The target is a DUF2218 domain-containing protein from Pseudomonadaceae, and the sequence used may be a single domain of it. The site consists mainly of beta strands, with some adjoining loop residues. The binder is a 118-residue nanobody, numbered sequentially along its chain and not by an antibody scheme. All structures and changes in binding are computed, not measured.

Target sequence: MLTTYATLDTSEAHRLIKRLCAHWSHKLTVEAEDGLGRIDFGESRCLLTADTERLHIKLDCPDEAASGRMQQVVFDHLKRMAKAELAEPLWSSSNVE

Starting nanobody: QVQLVETGGGLVQPGGSLKLSCAASGSVFRIVLVGWYRQAPGKQRELVATMFRSGRATSEDSVKGRFTISRDNAKNTVYLQMNSLKPEDTAVYYCNAVARSNTRWDYWGQGTQVTVSS

Structure prediction before any mutation:
Amino acid sequence: MLTTYATLDTSEAHRLIKRLCAHWSHKLTVEAEDGLGRIDFGESRCLLTADTERLHIKLDCPDEAASGRMQQVVFDHLKRMAKAELAEPLWSSSNVE
Amino acid sequence: QVQLVETGGGLVQPGGSLKLSCAASGSVFRIVLVGWYRQAPGKQRELVATMFRSGRATSEDSVKGRFTISRDNAKNTVYLQMNSLKPEDTAVYYCNAVARSNTRWDYWGQGTQVTVSS
């Protein structure tokens, strides 16, 4: 499993997690709790957690190609669901800037 | 900040059992999820089991029925009970915690070695 991380500046983190989890909840295994969502895409897994001004994202993927695809899928959905514009995330293998 | 310490690893024969502990300290009230991962030689790290803040627990298919994650909130400790151990369970086992934070939010322990060999 290759793990990658991103953090988005947003005040909508709780709402975005809820919307994103609801989008896939009828088709995929989704675990959701207040300020936390986990979506199982099969070979890849996405974890999201909220803070007051941040949305944190952790992706577990089988390789770099799957990671790149999943990064794009997750950000594209978040971008469409957000009321305010989201900056392009910087993905890294570390969760510290 | 959160600190995680794993204990309980060791050498065990096939079919045996071990119980791993992950003791958390620091801002533990911010933790929303604790997971056990493992990394076997020459392989990438993989998720094994998860404990959510709500108390919901999950196990991955490769260990389902054999490994059970549990917690003791009074001790801020999450456990991994590993039964019916096989040589392919040999790995370094890592505790991971995800926390609500504006800064560092994903924490890893240093790992504990589990070796299953006759």
């Amino acid at each position: 499993m290759l793990t990658t991380y991103a953090t988005l500046d947003t005040s909508e983190a709780h709402r975005l997690i809820k919307r994103l989890c609801a989008h896939w909840s009828h088709k995929l295994t989704v675990e959701a709790e207040d300020g936390l969502g986990r979506i199982d895409f099969g070979e890849s897994r996405c974890l999201l957690t909220a803070d007051t001004e941040r949305l944190h994202i952790k992706l577990d993927c089988p390789d770099e190609a799957a990671s790149g695809r999943m990064q794009q899928v997750v950000f594209d959905h978040l971008k469409r669901m957000a009321k305010a514009e989201l900056a392009e995330p910087l993905w890294s293998s570390s969760n510290v800037e | 900040q959160v600190q995680l310490v794993e204990t309980g690893g060791g050498l065990v024969q096939p079919g045996g059992s071990l119980k791993l502990s992950c003791a958390a300290s620091g801002s533990v009230f911010r933790i929303v999820l604790v997971g056990w991962y493992r990394q076997a030689p020459g392989k990438q790290r993989e998720l094994v089991a998860t404990m959510f803040r709500s108390g919901r627990a999950t196990s991955e298919d490769s260990v389902k029925g054999r490994f059970t994650i549990s917690r003791d909130n009074a001790k801020n400790t999450v456990y991994l009970q590993m039964n019916s151990l096989k040589p392919e369970d040999t790995a370094v086992y890592y505790c991971n915690a995800v926390a609500r934070s504006n800064t560092r939010w994903d924490y890893w322990g240093q790992g504990t070695q589990v070796t299953v060999s006759s």

In the starting model, CDR1 and CDR2 face target E31, E33, L36 and R38, while CDR3 lies across target Y5, L47, T49, H56 and K58. Each variant carries replacements in the binder and is compared with the reference, the best design up to that point.

## Variant 1: L33F+F52Y

Binder L33 in CDR1 rests on target L36, and F52 in CDR2 lies against target E31, E33 and L36. Enlarging both reduces predicted binding. F33 extends to target R38 and L47, and Y52 adds a hydrogen bond to that arginine, but binder T50 loses its hold on it. The larger side chains may crowd an existing interaction, though their effects are not separated.

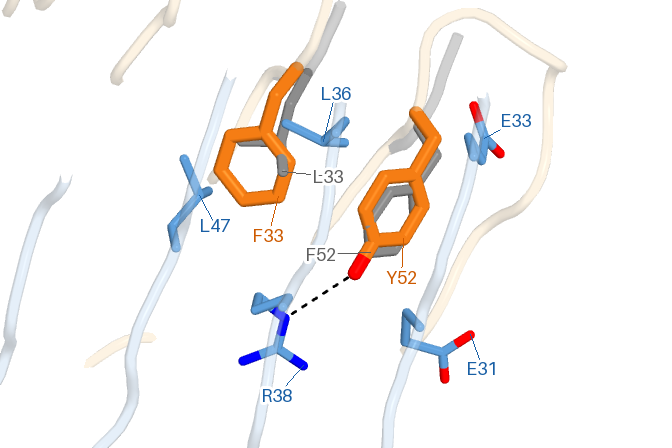
L33F+F52Y beside target E31, E33, L36, R38 and L47, with old side chains gray, new ones orange and target residues blue. The close-ups each come from a single predicted structure, whose polar contacts are dashed; only those that persist from model to model count as bonds in the text.

## Variant 2: S101G

Binder S101 in CDR3 hydrogen-bonds to target H56 through its backbone. With glycine here, predicted binding is unchanged. G101 keeps that bond and forms another to target D51, so the serine side chain appears dispensable. The variant is not retained.

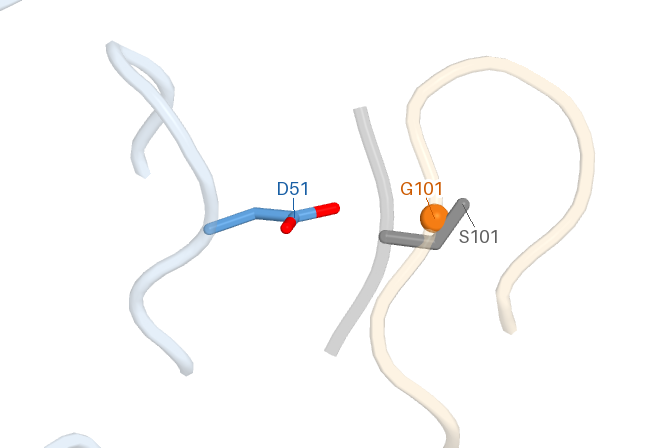
S101G near target D51.

## Variant 3: W105Y

Binder W105 in CDR3 contacts target Y5, T49, H56, I57, K58 and N95, and hydrogen-bonds to the histidine. The tyrosine variant is far inferior by the score. It yields no reliable binding pose, so its contacts cannot be read. One possibility is that a hydroxyl at the ring's tip fits poorly in this closely packed spot.

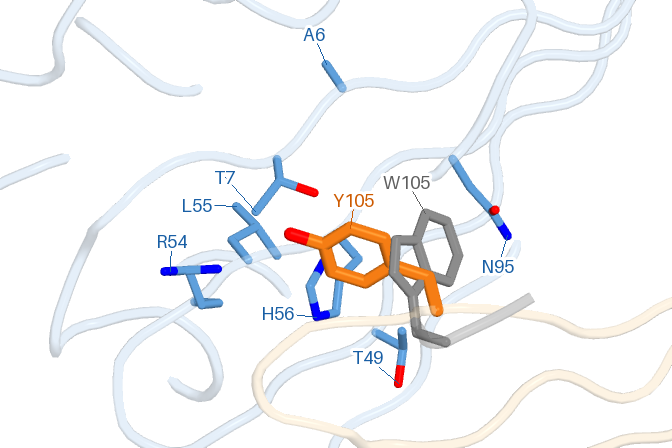
W105Y laid onto the reference pose, with target A6, T7, T49, R54, L55, H56 and N95.

## Variant 4: N96S

Binder N96 in CDR3 accepts a hydrogen bond from target K58. Computed binding goes down when it becomes serine. S96 has no stable contact with the target, and some backbone hydrogen bonds from binder S54, S101 and N102 also disappear. The shorter side chain probably cannot reach the lysine and may alter how the loops sit.

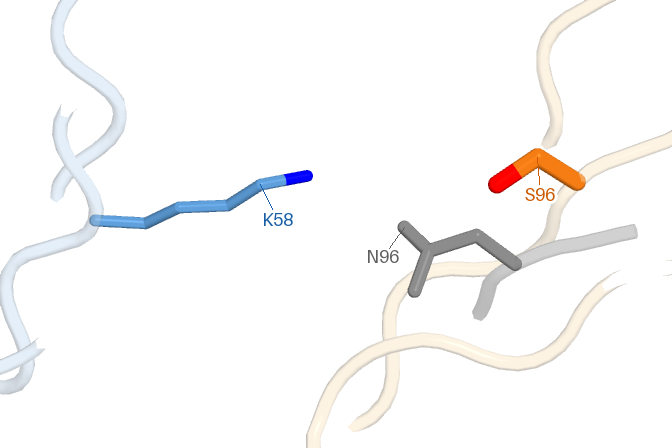
N96S near target K58.

## Variant 5: Y107G

Binder Y107 in CDR3 has no consistent contact with the target. Its replacement by glycine is predicted to destabilize the complex severely, and no dependable pose emerges. Interface contacts do not explain this result. The tyrosine may support the shape of CDR3, which a flexible glycine would loosen.

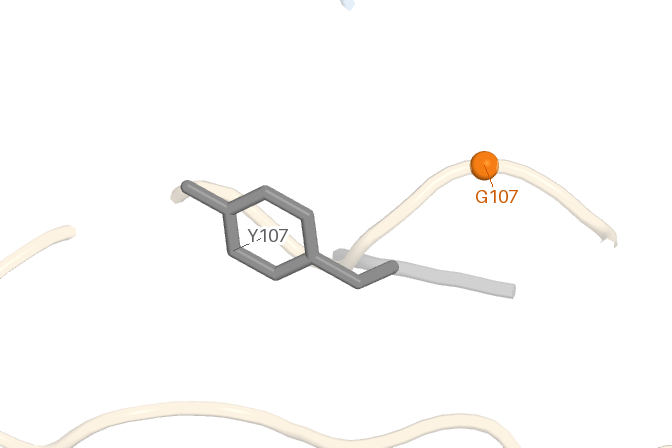
Y107G laid onto the reference pose, with no target residue close enough to be drawn.

## Variant 6: V98T+D106E

In CDR3, binder V98 contacts target L47 and T49. Binder D106 forms a salt bridge with target K58 and hydrogen bonds with target Y5 and N95. The double variant underperforms by a wide margin in silico. T98 touches only the leucine. E106 keeps the tyrosine and lysine contacts but loses its backbone bond to target N95, while binder N96 releases the lysine. Glutamate's extra length may strain this network despite conserving the charge, although this pair alone cannot establish that.

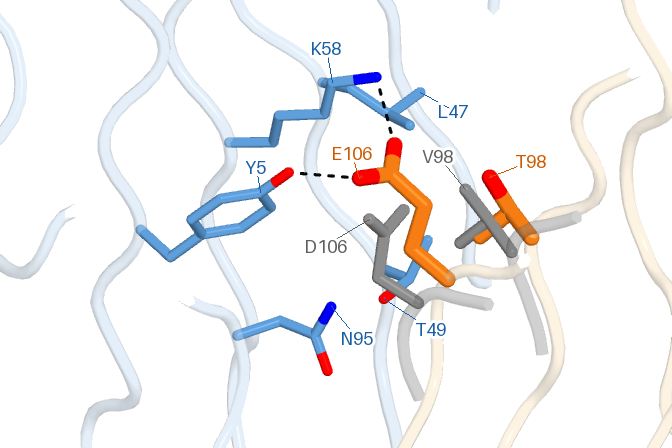
V98T+D106E with target Y5, L47, T49, K58 and N95.

## Variant 7: V32L

Binder V32 in CDR1 only grazes target L36 and T49. With leucine in its place, computed binding goes up. L32 packs against both residues, although binder W105 gives up its contact with the threonine. The longer nonpolar side chain likely fills space that valine leaves open. This variant becomes the reference.

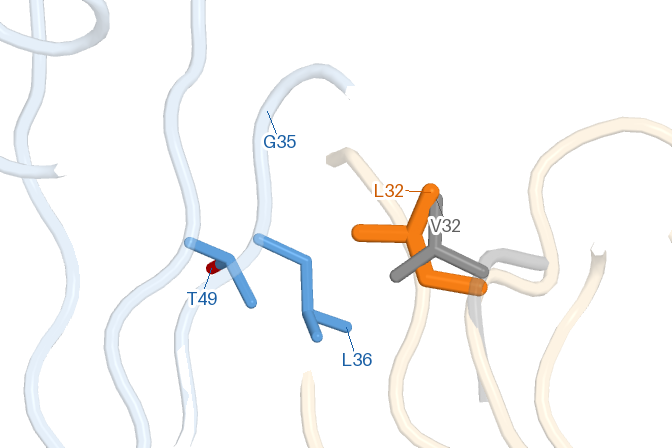
V32L with target G35, L36 and T49.

## Variant 8: V98T

In the new reference, binder V98 rests against target L47. Threonine alone leaves predicted binding essentially the same, and the reference stands. T98 preserves the contact, probably because it shares valine's size and branched shape. This points to D106E as the main liability in variant 6, although the reference has since changed.

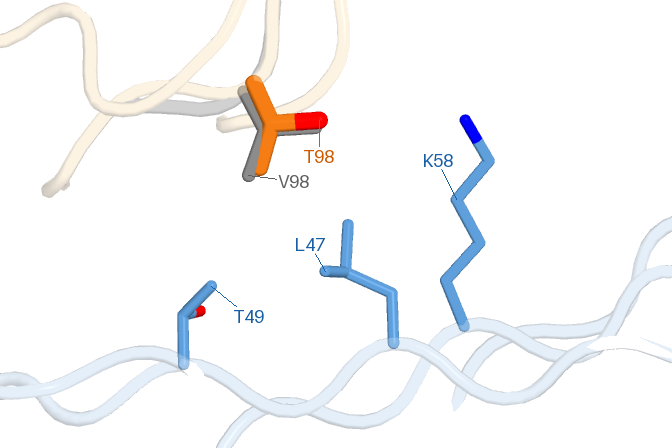
V98T with target L47, T49 and K58.

## Variant 9: S54E+R104M

Binder S54 in CDR2 hydrogen-bonds to target E33 through both side chain and backbone, while R104 in CDR3 brushes target N95 and V96. This variant is inferior by the score. E54 loses those bonds and places a negative charge beside the target glutamate, and M104 makes only marginal contact with the valine. Repulsion in place of hydrogen bonding is a likely cause, but a contribution from R104M cannot be excluded.

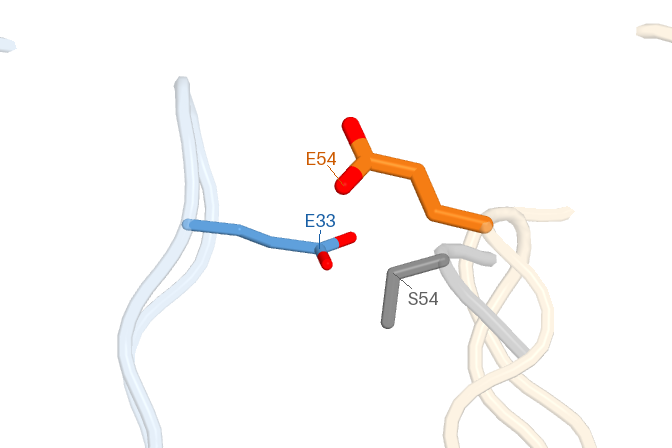
S54E beside target E33.

## Variant 10: N96D

Binder N96, still hydrogen-bonded to target K58, is exchanged for aspartate. Predicted binding is about level with the reference, which is kept. D96 forms a salt bridge with the lysine, whose benefit may be offset by the cost of stripping water from a charged group. Given the serine result, reach seems to matter more here than charge.

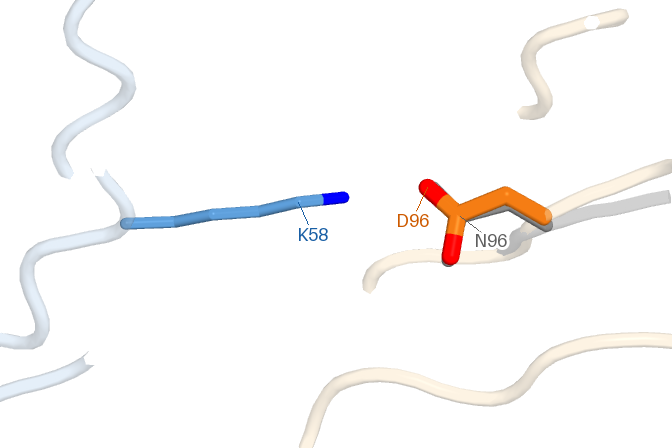
N96D beside target K58.

## Variant 11: F52N+R53T

Binder F52 spans target E31, E33 and L36, and its CDR2 neighbor R53 lightly touches target E33. The pair of replacements is predicted to destabilize the complex. N52 contacts only target E33, with a hydrogen bond, and T53 makes no lasting contact. Binder L32 and L33 also lose their packing on target L36. The aromatic ring may help organize this nonpolar cluster, though removing a positive charge near the glutamate could also matter.

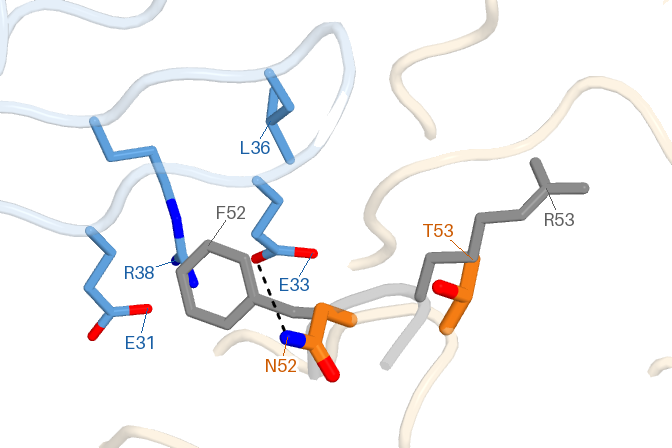
F52N+R53T with target E31, E33, L36 and R38.

## Variant 12: L33Y+F52N

Binder L33 contacts target L36 and L47, and F52 covers target E31, E33 and L36. Computed binding goes down sharply with this combination. Y33 additionally reaches target R38, N52 again engages only target E33, and binder S54 loses its backbone bond to that glutamate. New hydrogen bonds from binder Y37 and W108 suggest a shifted fit. Both variants with an aromatic residue at binder position 33 fare poorly, but neither isolates that change.

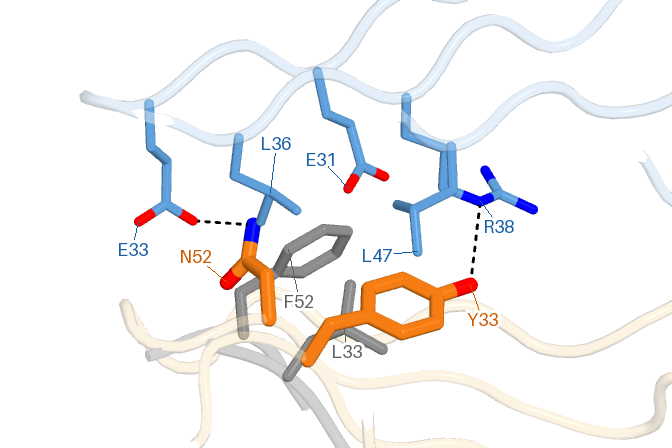
L33Y+F52N with target E31, E33, L36, R38 and L47.

## Variant 13: T50N+R104H

Binder T50 in CDR2 packs against target R38 and hydrogen-bonds to it, whereas R104 only skims target N95 and V96. The variant underperforms the reference in silico. N50 retains little contact with the arginine, while H104 gains packing and a hydrogen bond with target N95. The loss at the arginine plausibly outweighs the gain at the asparagine, though the replacements are not tested separately.

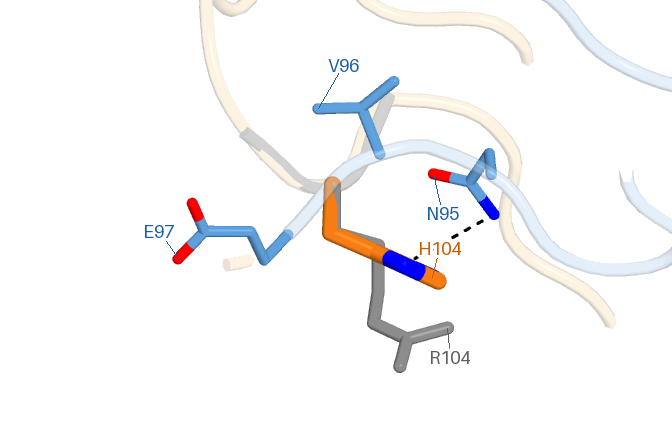
R104H with target N95, V96 and E97.

## Variant 14: S101G+N102R

These CDR3 neighbors bind through their backbones, binder S101 to target H56 and binder N102 to target D51 and R54. Predicted binding is improved, and both replacements enter the reference. G101 adds a bond to target D51. R102 keeps the backbone bonds and packs against target R54 despite their like charges, and binder T103 gains a backbone bond to target N95.

S101G alone is neutral in the starting design, which suggests that the gain involves the arginine or the combination. Glycine's flexibility may let the loop settle closer to the target.

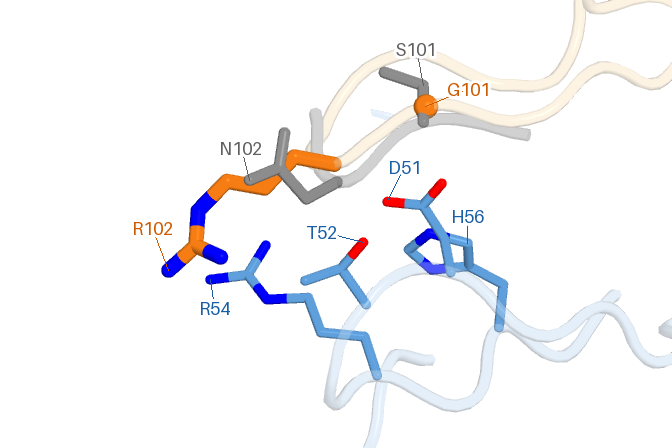
S101G+N102R with target D51, T52, R54 and H56.

## Variant 15: R56F+D106N

Binder R56 in CDR2 forms a salt bridge with target E31, and binder D106 forms one with target K58 while also bonding to target Y5 and N95. Neutralizing both reduces predicted binding. F56 still lies against the glutamate, and N106 keeps the same partners but holds the lysine by a hydrogen bond. Because packing largely survives, the lost charge pairing is the likely cause, although the share of each bridge is unknown.

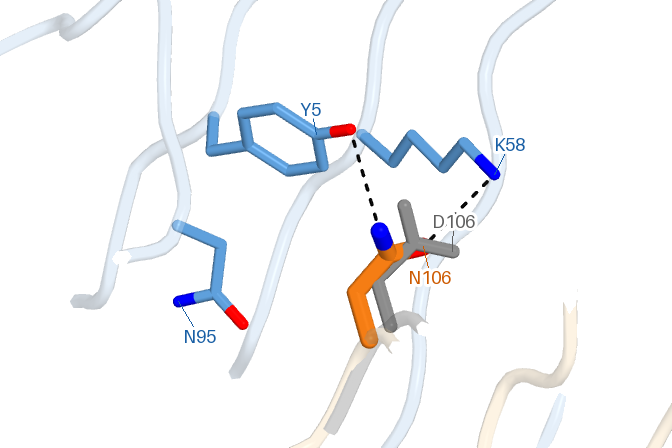
D106N with target Y5, K58 and N95.

## Variant 16: F52Y+V98I

Binder F52 lies over target E31, E33 and L36, and binder V98 meets target L47. The variant is comparable to the reference by the score and is not adopted. Both new side chains preserve these contacts. Y52 adds a hydrogen bond to target R38, while binder T50 loses its packing there and binder N96 loses its bond to target K58. Tyrosine thus seems tolerable, which makes L33F the likelier problem in variant 1.

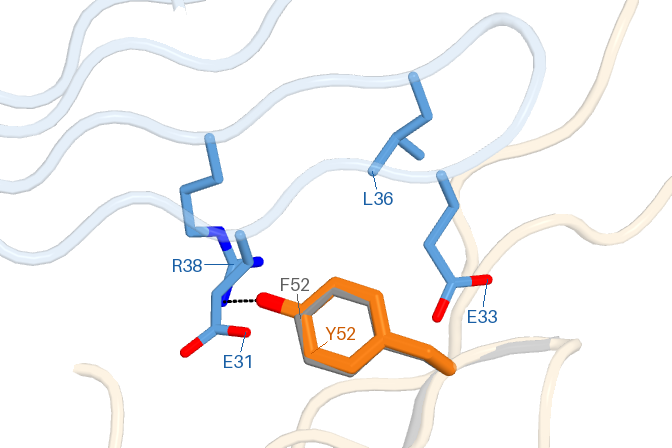
F52Y with target E31, E33, L36 and R38.

## Variant 17: R102T+W105F

Binder R102 engages target D51 and R54. Binder W105 packs among target Y5, H56, I57, K58 and N95, with hydrogen bonds to the histidine and asparagine. Computed binding holds roughly steady, so the reference is unchanged.

T102 has no persistent target contact. F105 keeps most of the packing, extends to target L47 and T49, and forms a bond between its backbone and that of target N95. These gains may offset the losses at binder position 102. Tryptophan is apparently not essential in this setting, consistent with the hydroxyl being the difficulty in W105Y.

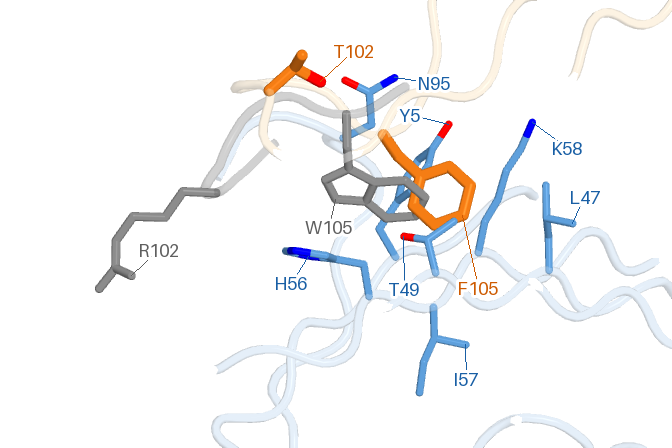
R102T+W105F with target Y5, L47, T49, H56, I57, K58 and N95.

## Variant 18: G101Y

Binder G101 bonds through its backbone to target D51 and H56. Introducing tyrosine greatly reduces predicted binding. Y101 loses those bonds and only grazes the histidine, and binder R102 loses its backbone bonds to target D51 and R54. Since both serine and glycine are accommodated, the bulky ring probably keeps this part of the loop from approaching the target.

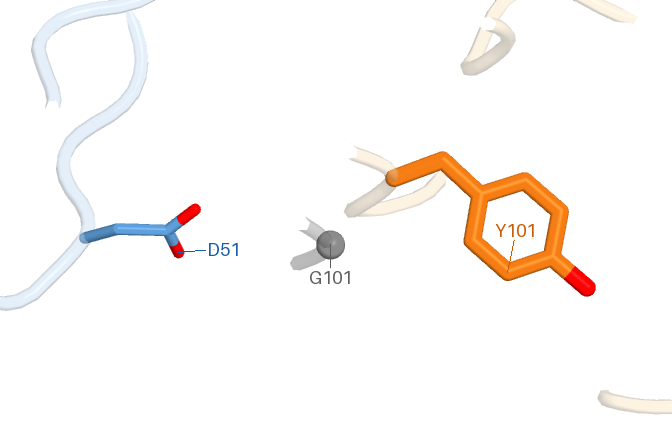
G101Y near target D51.

## Variant 19: T50H+V98A

Binder T50 packs on and hydrogen-bonds to target R38, and binder V98 sits against target L47. This variant is markedly inferior by the score. H50 maintains both interactions with the arginine, but A98 scarcely reaches the leucine, and binder W105 loses its hydrogen bonds to target H56 and N95. Alanine may leave a gap that valine, threonine and isoleucine fill. The larger histidine could also disturb the fit, so the cause is not resolved.

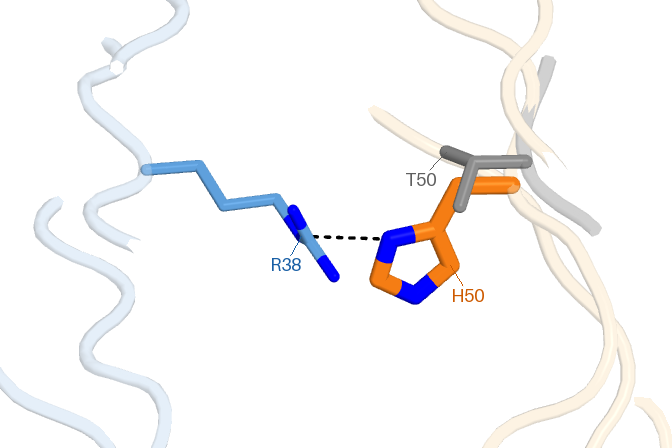
T50H beside target R38.

## Final design and interface requirements

The best design is variant 14, which carries V32L+S101G+N102R. It is far superior to the starting nanobody by the score, and its interface is predicted with confidence.

Final sequence: QVQLVETGGGLVQPGGSLKLSCAASGSVFRILLVGWYRQAPGKQRELVATMFRSGRATSEDSVKGRFTISRDNAKNTVYLQMNSLKPEDTAVYYCNAVARGRTRWDYWGQGTQVTVSS

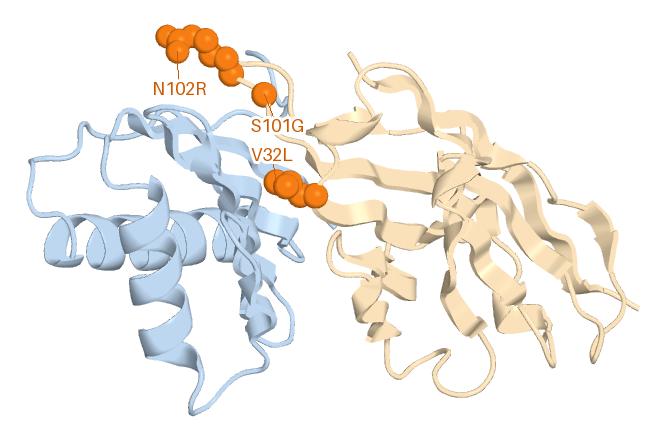
The whole final complex, with the target pale blue, the binder pale orange and side chains that differ from the start shown as orange spheres.

Around target L36, L47 and T49, the predictions favor close nonpolar packing, with leucine at binder positions 32 and 33 and phenylalanine or tyrosine at 52. Binder position 98 accepts a branched residue such as valine, threonine or isoleucine. At the charged edge of this patch, they favor binder T50 against target R38, binder S54 against target E33 and binder R56 against target E31, although the evidence for these comes from paired replacements.

Around target Y5, H56 and K58, the predictions favor tryptophan at binder position 105, with phenylalanine tolerated alongside R102T. They also favor aspartate at binder position 106 and asparagine or aspartate at 96. Near target D51 and R54, binder position 101 should stay small so that the backbone can form hydrogen bonds, and glycine followed by arginine is the best pairing tried. Binder Y107 is worth keeping despite its lack of steady target contact.

The clearest replacements to avoid, each predicted to be harmful alone, are N96S, G101Y, W105Y and Y107G. Paired variants also argue against an aromatic ring at binder position 33, asparagine at 52, a negative charge at 54 and a longer acid at 106. Overall, the predictions favor filling small gaps while preserving the existing charge pairs and the close approach of the CDR3 backbone.